The target was Activator of Hsp90 ATPase homologue 1/2-like C-terminal domain-containing protein.

Target sequence: MNETKTTELTVKRTIPATPAQVYDAWLDHKSPGSPWHGTARAIVNPVVDGLFYHSVDHAGRSWAHYGRFVALEPAKRIQHTLMSEATRGLESVVTVTLEARGSDTEVTLRHTNVPDDELGRMHAEGWGYVLGAIAERFAKR

Starting nanobody (VHH) binder, numbered sequentially along the chain: EVQLVESGGGLVQAGESLRLSCAASGSIADFSIVGWYRQPPGKQREGVAAIFKFMFIYYAESVKGRFAISKANAKNTVYLQMNSLRPEDTAVYYCKVKLKDVDYWGQGTQVTVSS

The predicted pose of the binder on its target:
């Protein structure tokens, strides 16, 4: 019996932008700060039940990432699945929650149903980089 | 247990290129993450580029299209090719790797870009 143990990851970041700005930046794959911006062959249909796909080339291979949007609540919450070789046949789920903090946004990203191995757990650092990119975009004068 | 030595830093003029190297002890094929960070003068350390094993390559927005991270497993070395350098790229550049959920950092190499 092949049972994959799973874990839950949480990453938080305060971003100097409004919840609406962060929400829009996340979903616009053609704008800097989107998690799929600058990736190869990106296809993103940001509606509930819409699909996305993108790939990254390295180590002589192309690494596919794909999923489906589950919830889209403007300026509040984005939820989508995420599948790749690192999810090992599981349908993992990413939930991004946006809370206003004055003129800033506190972003909480939860990634659930992730394999509980080194490749699964490293997604937390990857999301830290993604949130850092959005923060960098908005920190400029 | 993992030792990292950066090299290739220096003083260059804007528009020029540099290639940073990070030599690692042990086999870099086992690292789940290999990456480059930088600390500009008077600022916090920031991520520049990283290879996530079997997943993706990250680049900071400020360096996309100009910098390229790579690795040569046979040489146990991680590289950062930095093209079209700008004065704002001036920083101490650090190599970082992750093995078995533990981060290891190099000592840093200075890159200074004059206008």
């Amino acid at each position: 019996m092949n049972e994959t143990k799973t874990t839950e990851l949480t990453v938080k970041r305060t971003i100097p932008a409004t919840p609406a700005q962060v929400y829009d930046a996340w979903l616009d794959h053609k704008s800097p700060g989107s998690p799929w911006h600058g990736t190869a062959r990106a296809i993103v249909n940001p509606v509930v039940d819409g699909l996305f796909y993108h790939s990254v080339d390295h180590a002589g291979r192309s690494w596919a990432h794909y999923g489906r949007f589950v919830a889209l609540e403007p300026a509040k919450r984005i939820q989508h699945t995420l599948m790749s070789e690192a999810t090992r046949g599981l349908e993992s789920v990413v939930t991004v929650t946006l809370e206003a903090r004055g003129s800033d946004t506190e972003v909480t990203l939860r990634h659930t149903n992730v394999p509980d191995d080194e490749l699964g757990r490293m997604h937390a650092e990857g999301w830290g980089y993604v949130l850092g990119a959005i923060a960098e975009r908005f920190a400029k004068r | 247990e993992v030792q990292l030595v950066e090299s290739g830093g220096g003083l260059v003029q804007a528009g020029e290129s540099l290639r940073l190297s990070c030599a690692a002890s042990g086999s870099i094929a086992d690292f789940s993450i290999v990456g480059w960070y930088r600390q500009p003068p008077g600022k916090q350390r920031e991520g520049v580029a990283a290879i996530f094993k079997f997943m993706f390559i990250y680049y900071a927005e400020s360096v996309k299209g100009r910098f390229a991270i790579s690795k040569a497993n046979a040489k146990n070395t991680v590289y950062l090719q930095m093209n079209s350098l700008r004065p704002e790229d001036t920083a101490v550049y650090y190599c970082k790797v992750k093995l078995k959920d533990v981060d290891y950092w190099g000592q840093g190499t200075q890159v200074t870009v004059s206008s």

All structures and binding outcomes described here were computed predictions, and none was measured.

The first variant, F56G, removed a binder CDR2 ring that had rested on target Gly126. The modelled interaction became stronger, and the variant became the working design. Gly56 only grazed target Val56 and Trp63, while binder Glu61 gained contact with target Ala133 and binder Tyr37 lost its hydrogen bond to target Tyr129. Glycine may have let the loop settle differently, though the contacts gave no clear explanation.

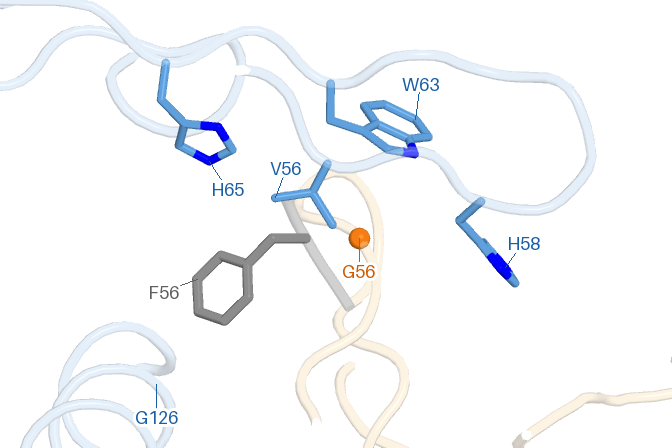
F56G near target Val56, Trp63 and Gly126, with the old side chain in gray, the new residue in orange and target residues in blue. Dashes in these pictures mark polar contacts in a single prediction; only those that persist from model to model count as bonds in the text.

F52Y+F54N+K96F altered three binder contacts. Phe52 had lain against target Met122, Glu125, Gly126 and Tyr129, Phe54 had touched target Trp63 and Leu119, and Lys96 in CDR3 had formed a salt bridge with target Glu125. The modelled interaction was much weaker, and no reliable pose emerged. Losing a charge pair while making two nonpolar contacts more polar could account for this, but the effects were not separable.

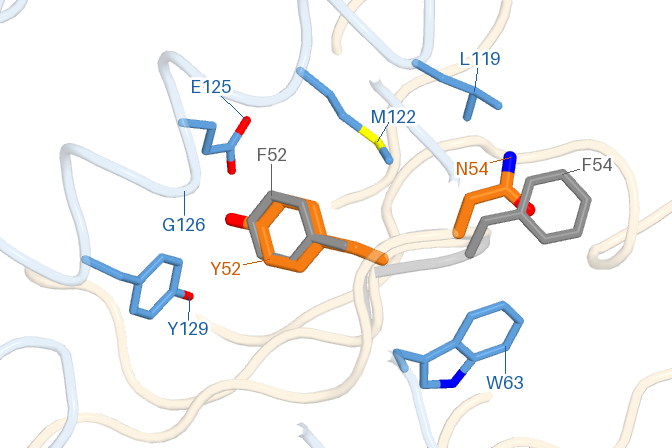
F52Y and F54N, laid onto the earlier design's pose, beside target Trp63, Leu119, Met122 and Tyr129.

In I33D+A50V+F54Y, the replaced binder residues had contacted target Met122 and Glu125 (Ile33), Tyr129 (Ala50), and Trp63 and Leu119 (Phe54). This combination greatly weakened the modelled interaction. Val50 and Tyr54 kept the same partners, but Asp33 gave up the isoleucine's packing and placed a negative charge near target Glu125. Repulsion was a plausible cause, although contacts with target His58 and Glu136 were also lost elsewhere.

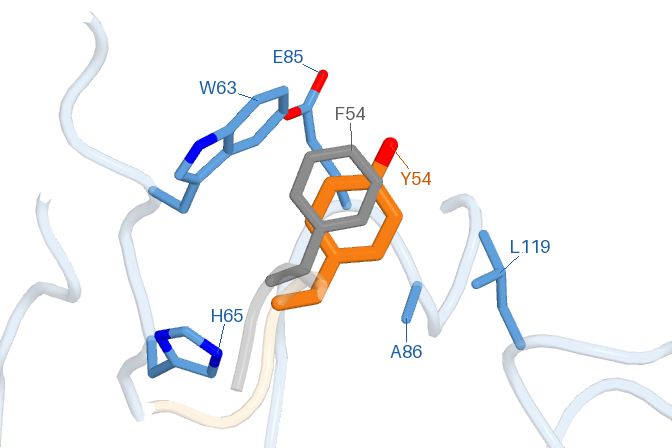
F54Y near target Trp63 and Leu119, with the old binder laid onto the new pose.

F54T alone replaced the binder ring touching target Trp63 and Leu119 with a small polar side chain. The modelled interaction was essentially unchanged, and the working design kept Phe54. Thr54 still reached Trp63 but no longer Leu119, suggesting that an aromatic ring was dispensable here.

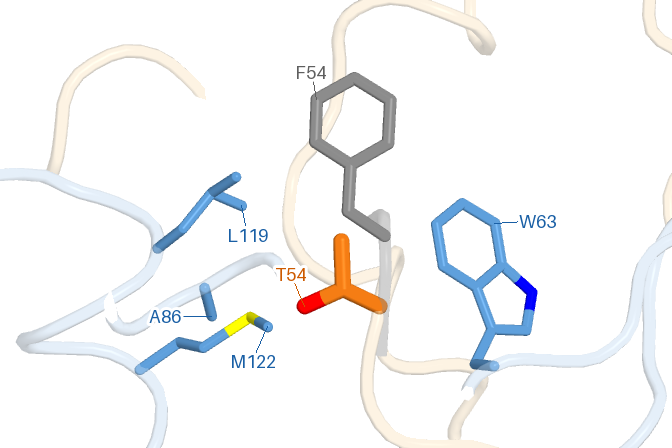
F54T beside target Trp63, Ala86, Leu119 and Met122.

S32T+F54T+M55W combined that mutation with changes at binder Ser32, which had hydrogen-bonded to target Glu118 from CDR1, and Met55, which had contacted target Met122 and His123. A stronger modelled interaction resulted, and all three mutations were carried forward. Thr32 touched Glu118 without the hydrogen bond, Thr54 met target Trp63 and Leu119, and Trp55 lay across target His123, Gly126 and Trp127. Binder Phe52 and Lys53 gained backbone hydrogen bonds with target His58, and binder Tyr37 regained its bond to target Tyr129. The broad indole may have suited the helix surface left open by Gly126, but its contribution was not isolated.

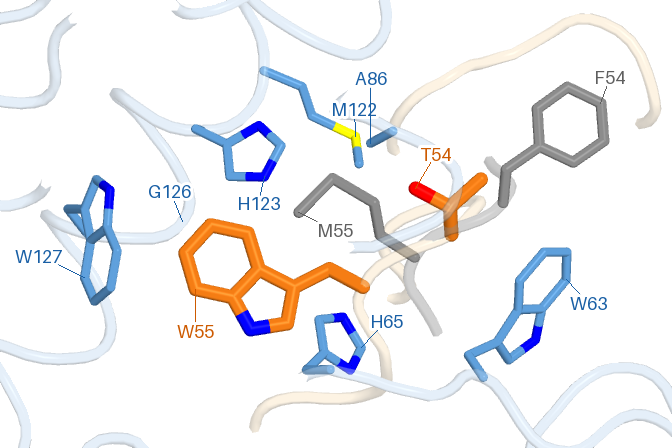
M55W and F54T with target Trp63, His123, Gly126 and Trp127.

I51S+Y58W+D101S changed binder Ile51, which had touched target His58, Tyr58, which had leaned on target Tyr129, and Asp101, which had paired with target Arg121 while lying near the like-charged Glu118. The modelled interaction weakened sharply. Each new residue made a hydrogen bond: Ser51 to His58, Trp58 to the Tyr129 backbone, and Ser101 a backbone bond with Glu118. These apparently did not compensate for the lost salt bridge and isoleucine packing, and hydrogen bonds from binder Tyr37 and Phe52 disappeared as well.

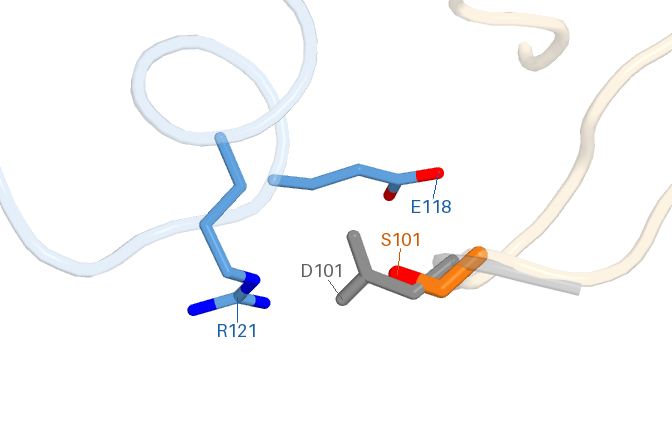
D101S beside target Glu118 and Arg121.

T54I put a larger, nonpolar side chain where binder Thr54 had contacted target Trp63 and Leu119. The modelled interaction got weaker. Ile54 additionally reached target Ala86 and Met122, but its neighbors rearranged. Binder Trp55 left target Trp127 for His65 and Met122, and binder Ile51 and Lys53 lost their packing on target His58 and Leu119, respectively. The added local contact may have come at the expense of the whole loop's fit.

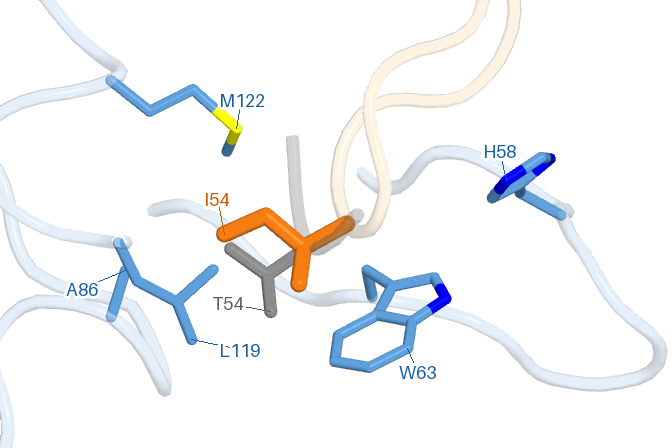
T54I among target Trp63, Ala86, Leu119 and Met122.

K100H replaced a binder CDR3 lysine that had packed against target Glu118 and shared a backbone hydrogen bond with it. The strength of the modelled interaction stayed about level, so Lys100 was retained. His100 preserved both contacts and added another hydrogen bond to Glu118, which suggested that the lysine's charge was not essential.

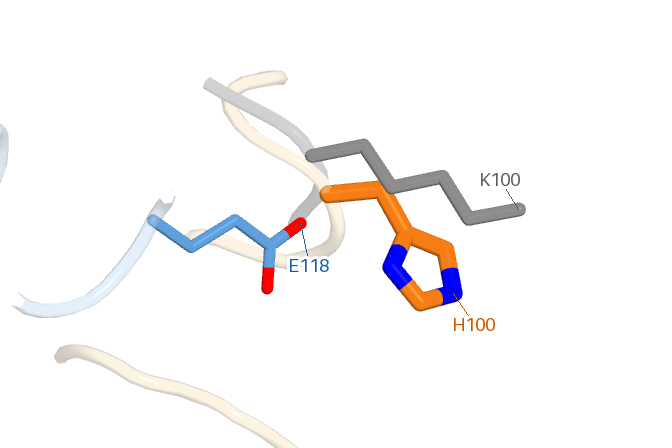
K100H next to target Glu118.

W55S+Y58W+K100R exchanged the binder residues that had contacted target His123, Gly126 and Trp127 (Trp55), Tyr129 (Tyr58) and Glu118 (Lys100). The result was a far weaker modelled interaction, and the binder could not be placed with confidence. Shrinking Trp55 to serine probably removed substantial packing, but Y58W had now appeared in two much weaker variants and could also have contributed.

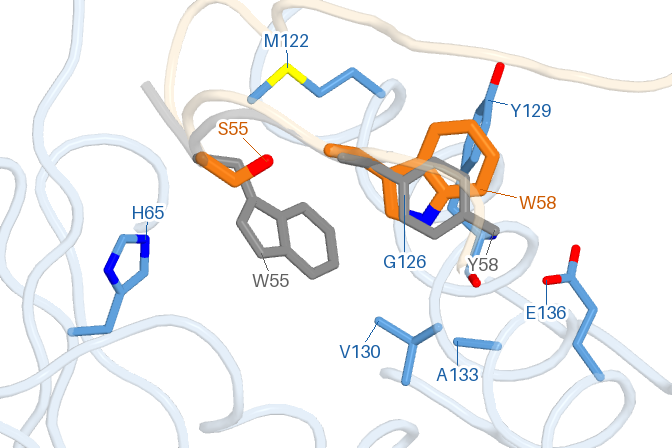
W55S and Y58W, laid onto the earlier design's pose, near target Met122, Gly126 and Tyr129.

With T32L, leucine replaced the binder threonine resting on target Glu118. This weakened the modelled interaction. Leu32 extended to target Leu119 as well, while binder Lys100 lost its backbone hydrogen bond with Glu118. The extra bulk may have disturbed the spot where CDR1 and CDR3 met the same glutamate.

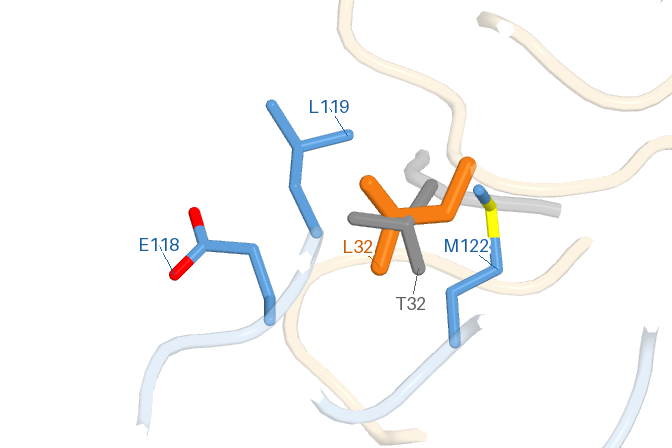
T32L beside target Glu118, Leu119 and Met122.

K96Y changed only the binder's Lys96, a salt-bridge partner of target Glu125. The modelled interaction became much weaker, with no dependable pose. Tyrosine could not supply the positive charge, so the lost pairing was a likely cause, although poor accommodation of a ring would also fit both this variant and the earlier one containing K96F.

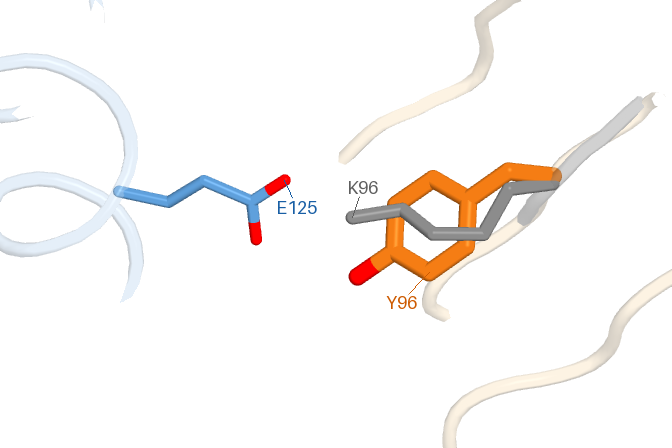
K96Y, laid onto the earlier design's pose, with target Glu125.

W55N+G56T+I57H rewrote a stretch of the binder's CDR2. Trp55 had covered target His123, Gly126 and Trp127, Gly56 had brushed target Val56 and His58, and Ile57 had packed against that histidine. The modelled interaction lost much of its strength, and the binding geometry became uncertain. The polar replacements probably could not reproduce the nonpolar packing, though no single mutation could be blamed.

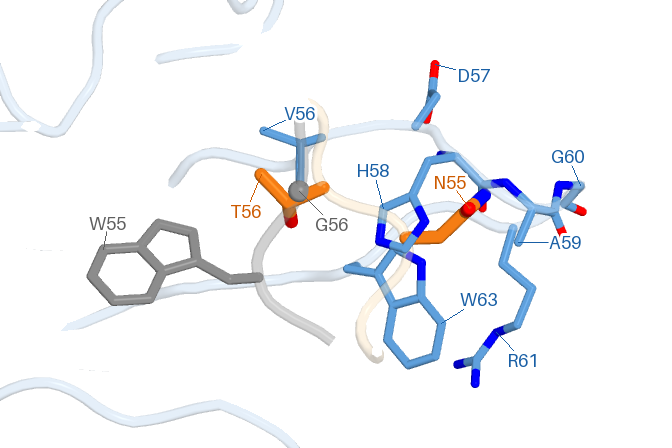
W55N and G56T, laid onto the earlier design's pose, near target Val56, His58 and Trp63.

F52W enlarged the binder ring seated against target Met122, Glu125, Gly126 and Tyr129, at a residue that also made a backbone hydrogen bond with target His58. A much weaker modelled interaction followed. Trp52 retained all those contacts, so they did not explain the result. The site may simply have been too tight for an indole.

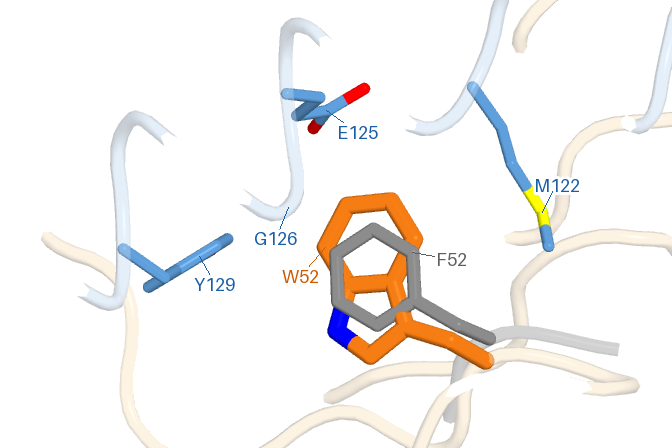
F52W against target Met122, Glu125, Gly126 and Tyr129.

F52Y added just a hydroxyl to the same binder ring on the target helix. Here too the modelled interaction was far weaker. Tyr52 lost the contact with target Tyr129 and the backbone bond with target His58, and binder Tyr37 lost its bond to target Glu125. New contacts from binder Thr32 and Asp101 did not offset the change. Together with F52W, this suggested little tolerance for anything larger than phenylalanine.

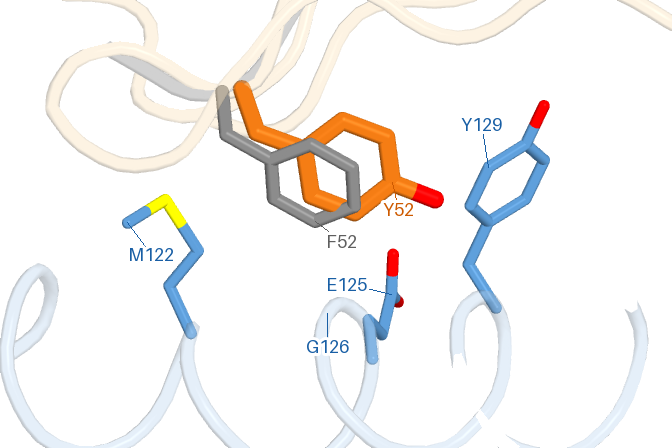
F52Y against target Met122, Glu125, Gly126 and Tyr129.

G56F restored the binder's original phenylalanine where glycine had only skimmed target Val56 and His58. The modelled interaction grew stronger, and Phe56 rejoined the working design. The ring packed against target Gly126 and Val130, and binder Trp55 gained target Met122, although binder Tyr37, Ala50 and Lys53 lost contacts with target Glu125, Tyr129 and His58, respectively. Because removing this ring had helped earlier, its value appeared to depend on the intervening mutations, perhaps the adjacent Trp55.

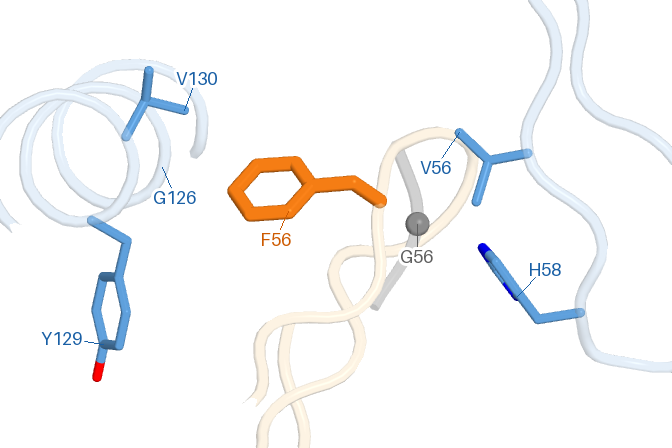
G56F among target Val56, His58, Gly126 and Val130.

F31M+F52L+K100H involved binder Phe31, which had no persistent target contact, Phe52, still against target Met122, Glu125, Gly126 and Tyr129, and Lys100, at target Glu118. Together they strengthened the modelled interaction and entered the working design. Met31 likewise found no steady partner, Leu52 touched Met122 and Tyr129 and made a backbone hydrogen bond with target His58, and His100 hydrogen-bonded to Glu118. Binder Ala50 also regained contact with Tyr129. Since K100H alone had made little difference earlier, a better fit of the smaller leucine was plausible but unproven.

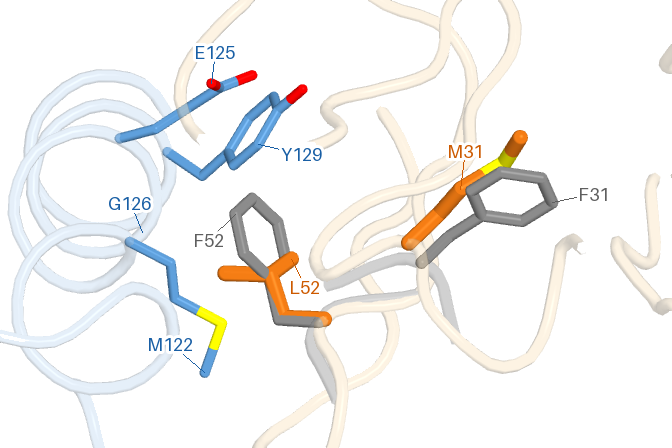
F52L and F31M, shown with target Met122, Glu125, Gly126 and Tyr129.

Y58K substituted lysine for the binder tyrosine lying against target Tyr129. The modelled interaction weakened greatly. Lys58 still touched Tyr129, but binder Trp55 lost a backbone hydrogen bond with target His58. A flexible, charged chain was probably a poor substitute for contact between aromatic rings.

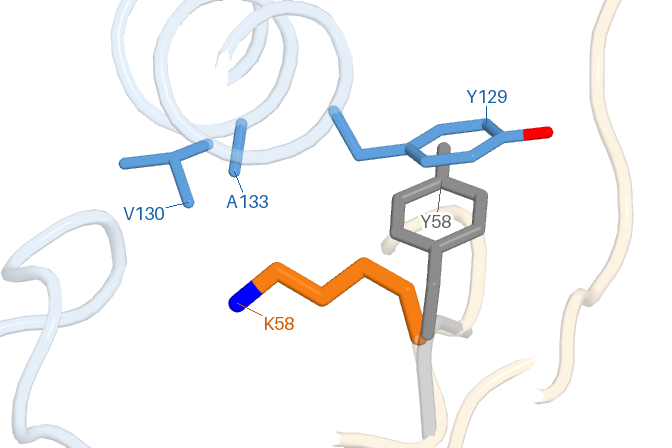
Y58K near target Tyr129, Val130 and Ala133.

The best design overall carried F31M+S32T+F52L+F54T+M55W+K100H. Its modelled interaction was much stronger than that of the starting nanobody, and its interface was predicted with confidence.

Final sequence: EVQLVESGGGLVQAGESLRLSCAASGSIADMTIVGWYRQPPGKQREGVAAILKTWFIYYAESVKGRFAISKANAKNTVYLQMNSLRPEDTAVYYCKVKLHDVDYWGQGTQVTVSS

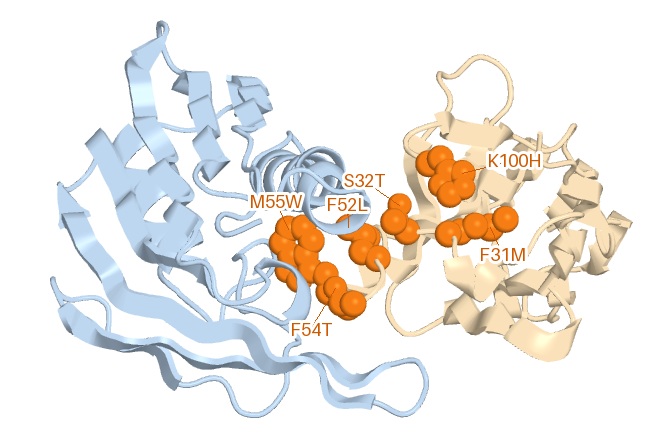
The whole final complex, with the target in pale blue, the binder in pale orange and side chains that differ from the start as orange spheres.

Overall, the predictions favored nonpolar and aromatic packing along the target's helical surface from Leu119 to Val130, supplied mainly by CDR2. Binder Leu52 sat against target Met122 and Tyr129, Trp55 and Phe56 together covered the area around target Gly126, and Tyr58 met target Tyr129, while backbone hydrogen bonds tied the loop to target His58 and His65. Complementary charges bordered this patch, with binder Lys96 and Lys98 pairing with target Glu125, and binder Asp101 with target Arg121. Elsewhere on the binder, the predictions preferred threonine to larger aliphatic residues at positions 32 and 54, and accepted histidine or lysine at position 100, facing target Glu118.

The predictions disfavored tyrosine or tryptophan at binder position 52, tyrosine at 96 and lysine at 58. Combined mutations also argued, less directly, against an acidic residue in place of Ile33, small polar residues at 55 and loss of the Asp101 salt bridge. Added contacts alone did not ensure a stronger modelled interaction, which appeared to depend on side chains that fitted alongside their neighbors.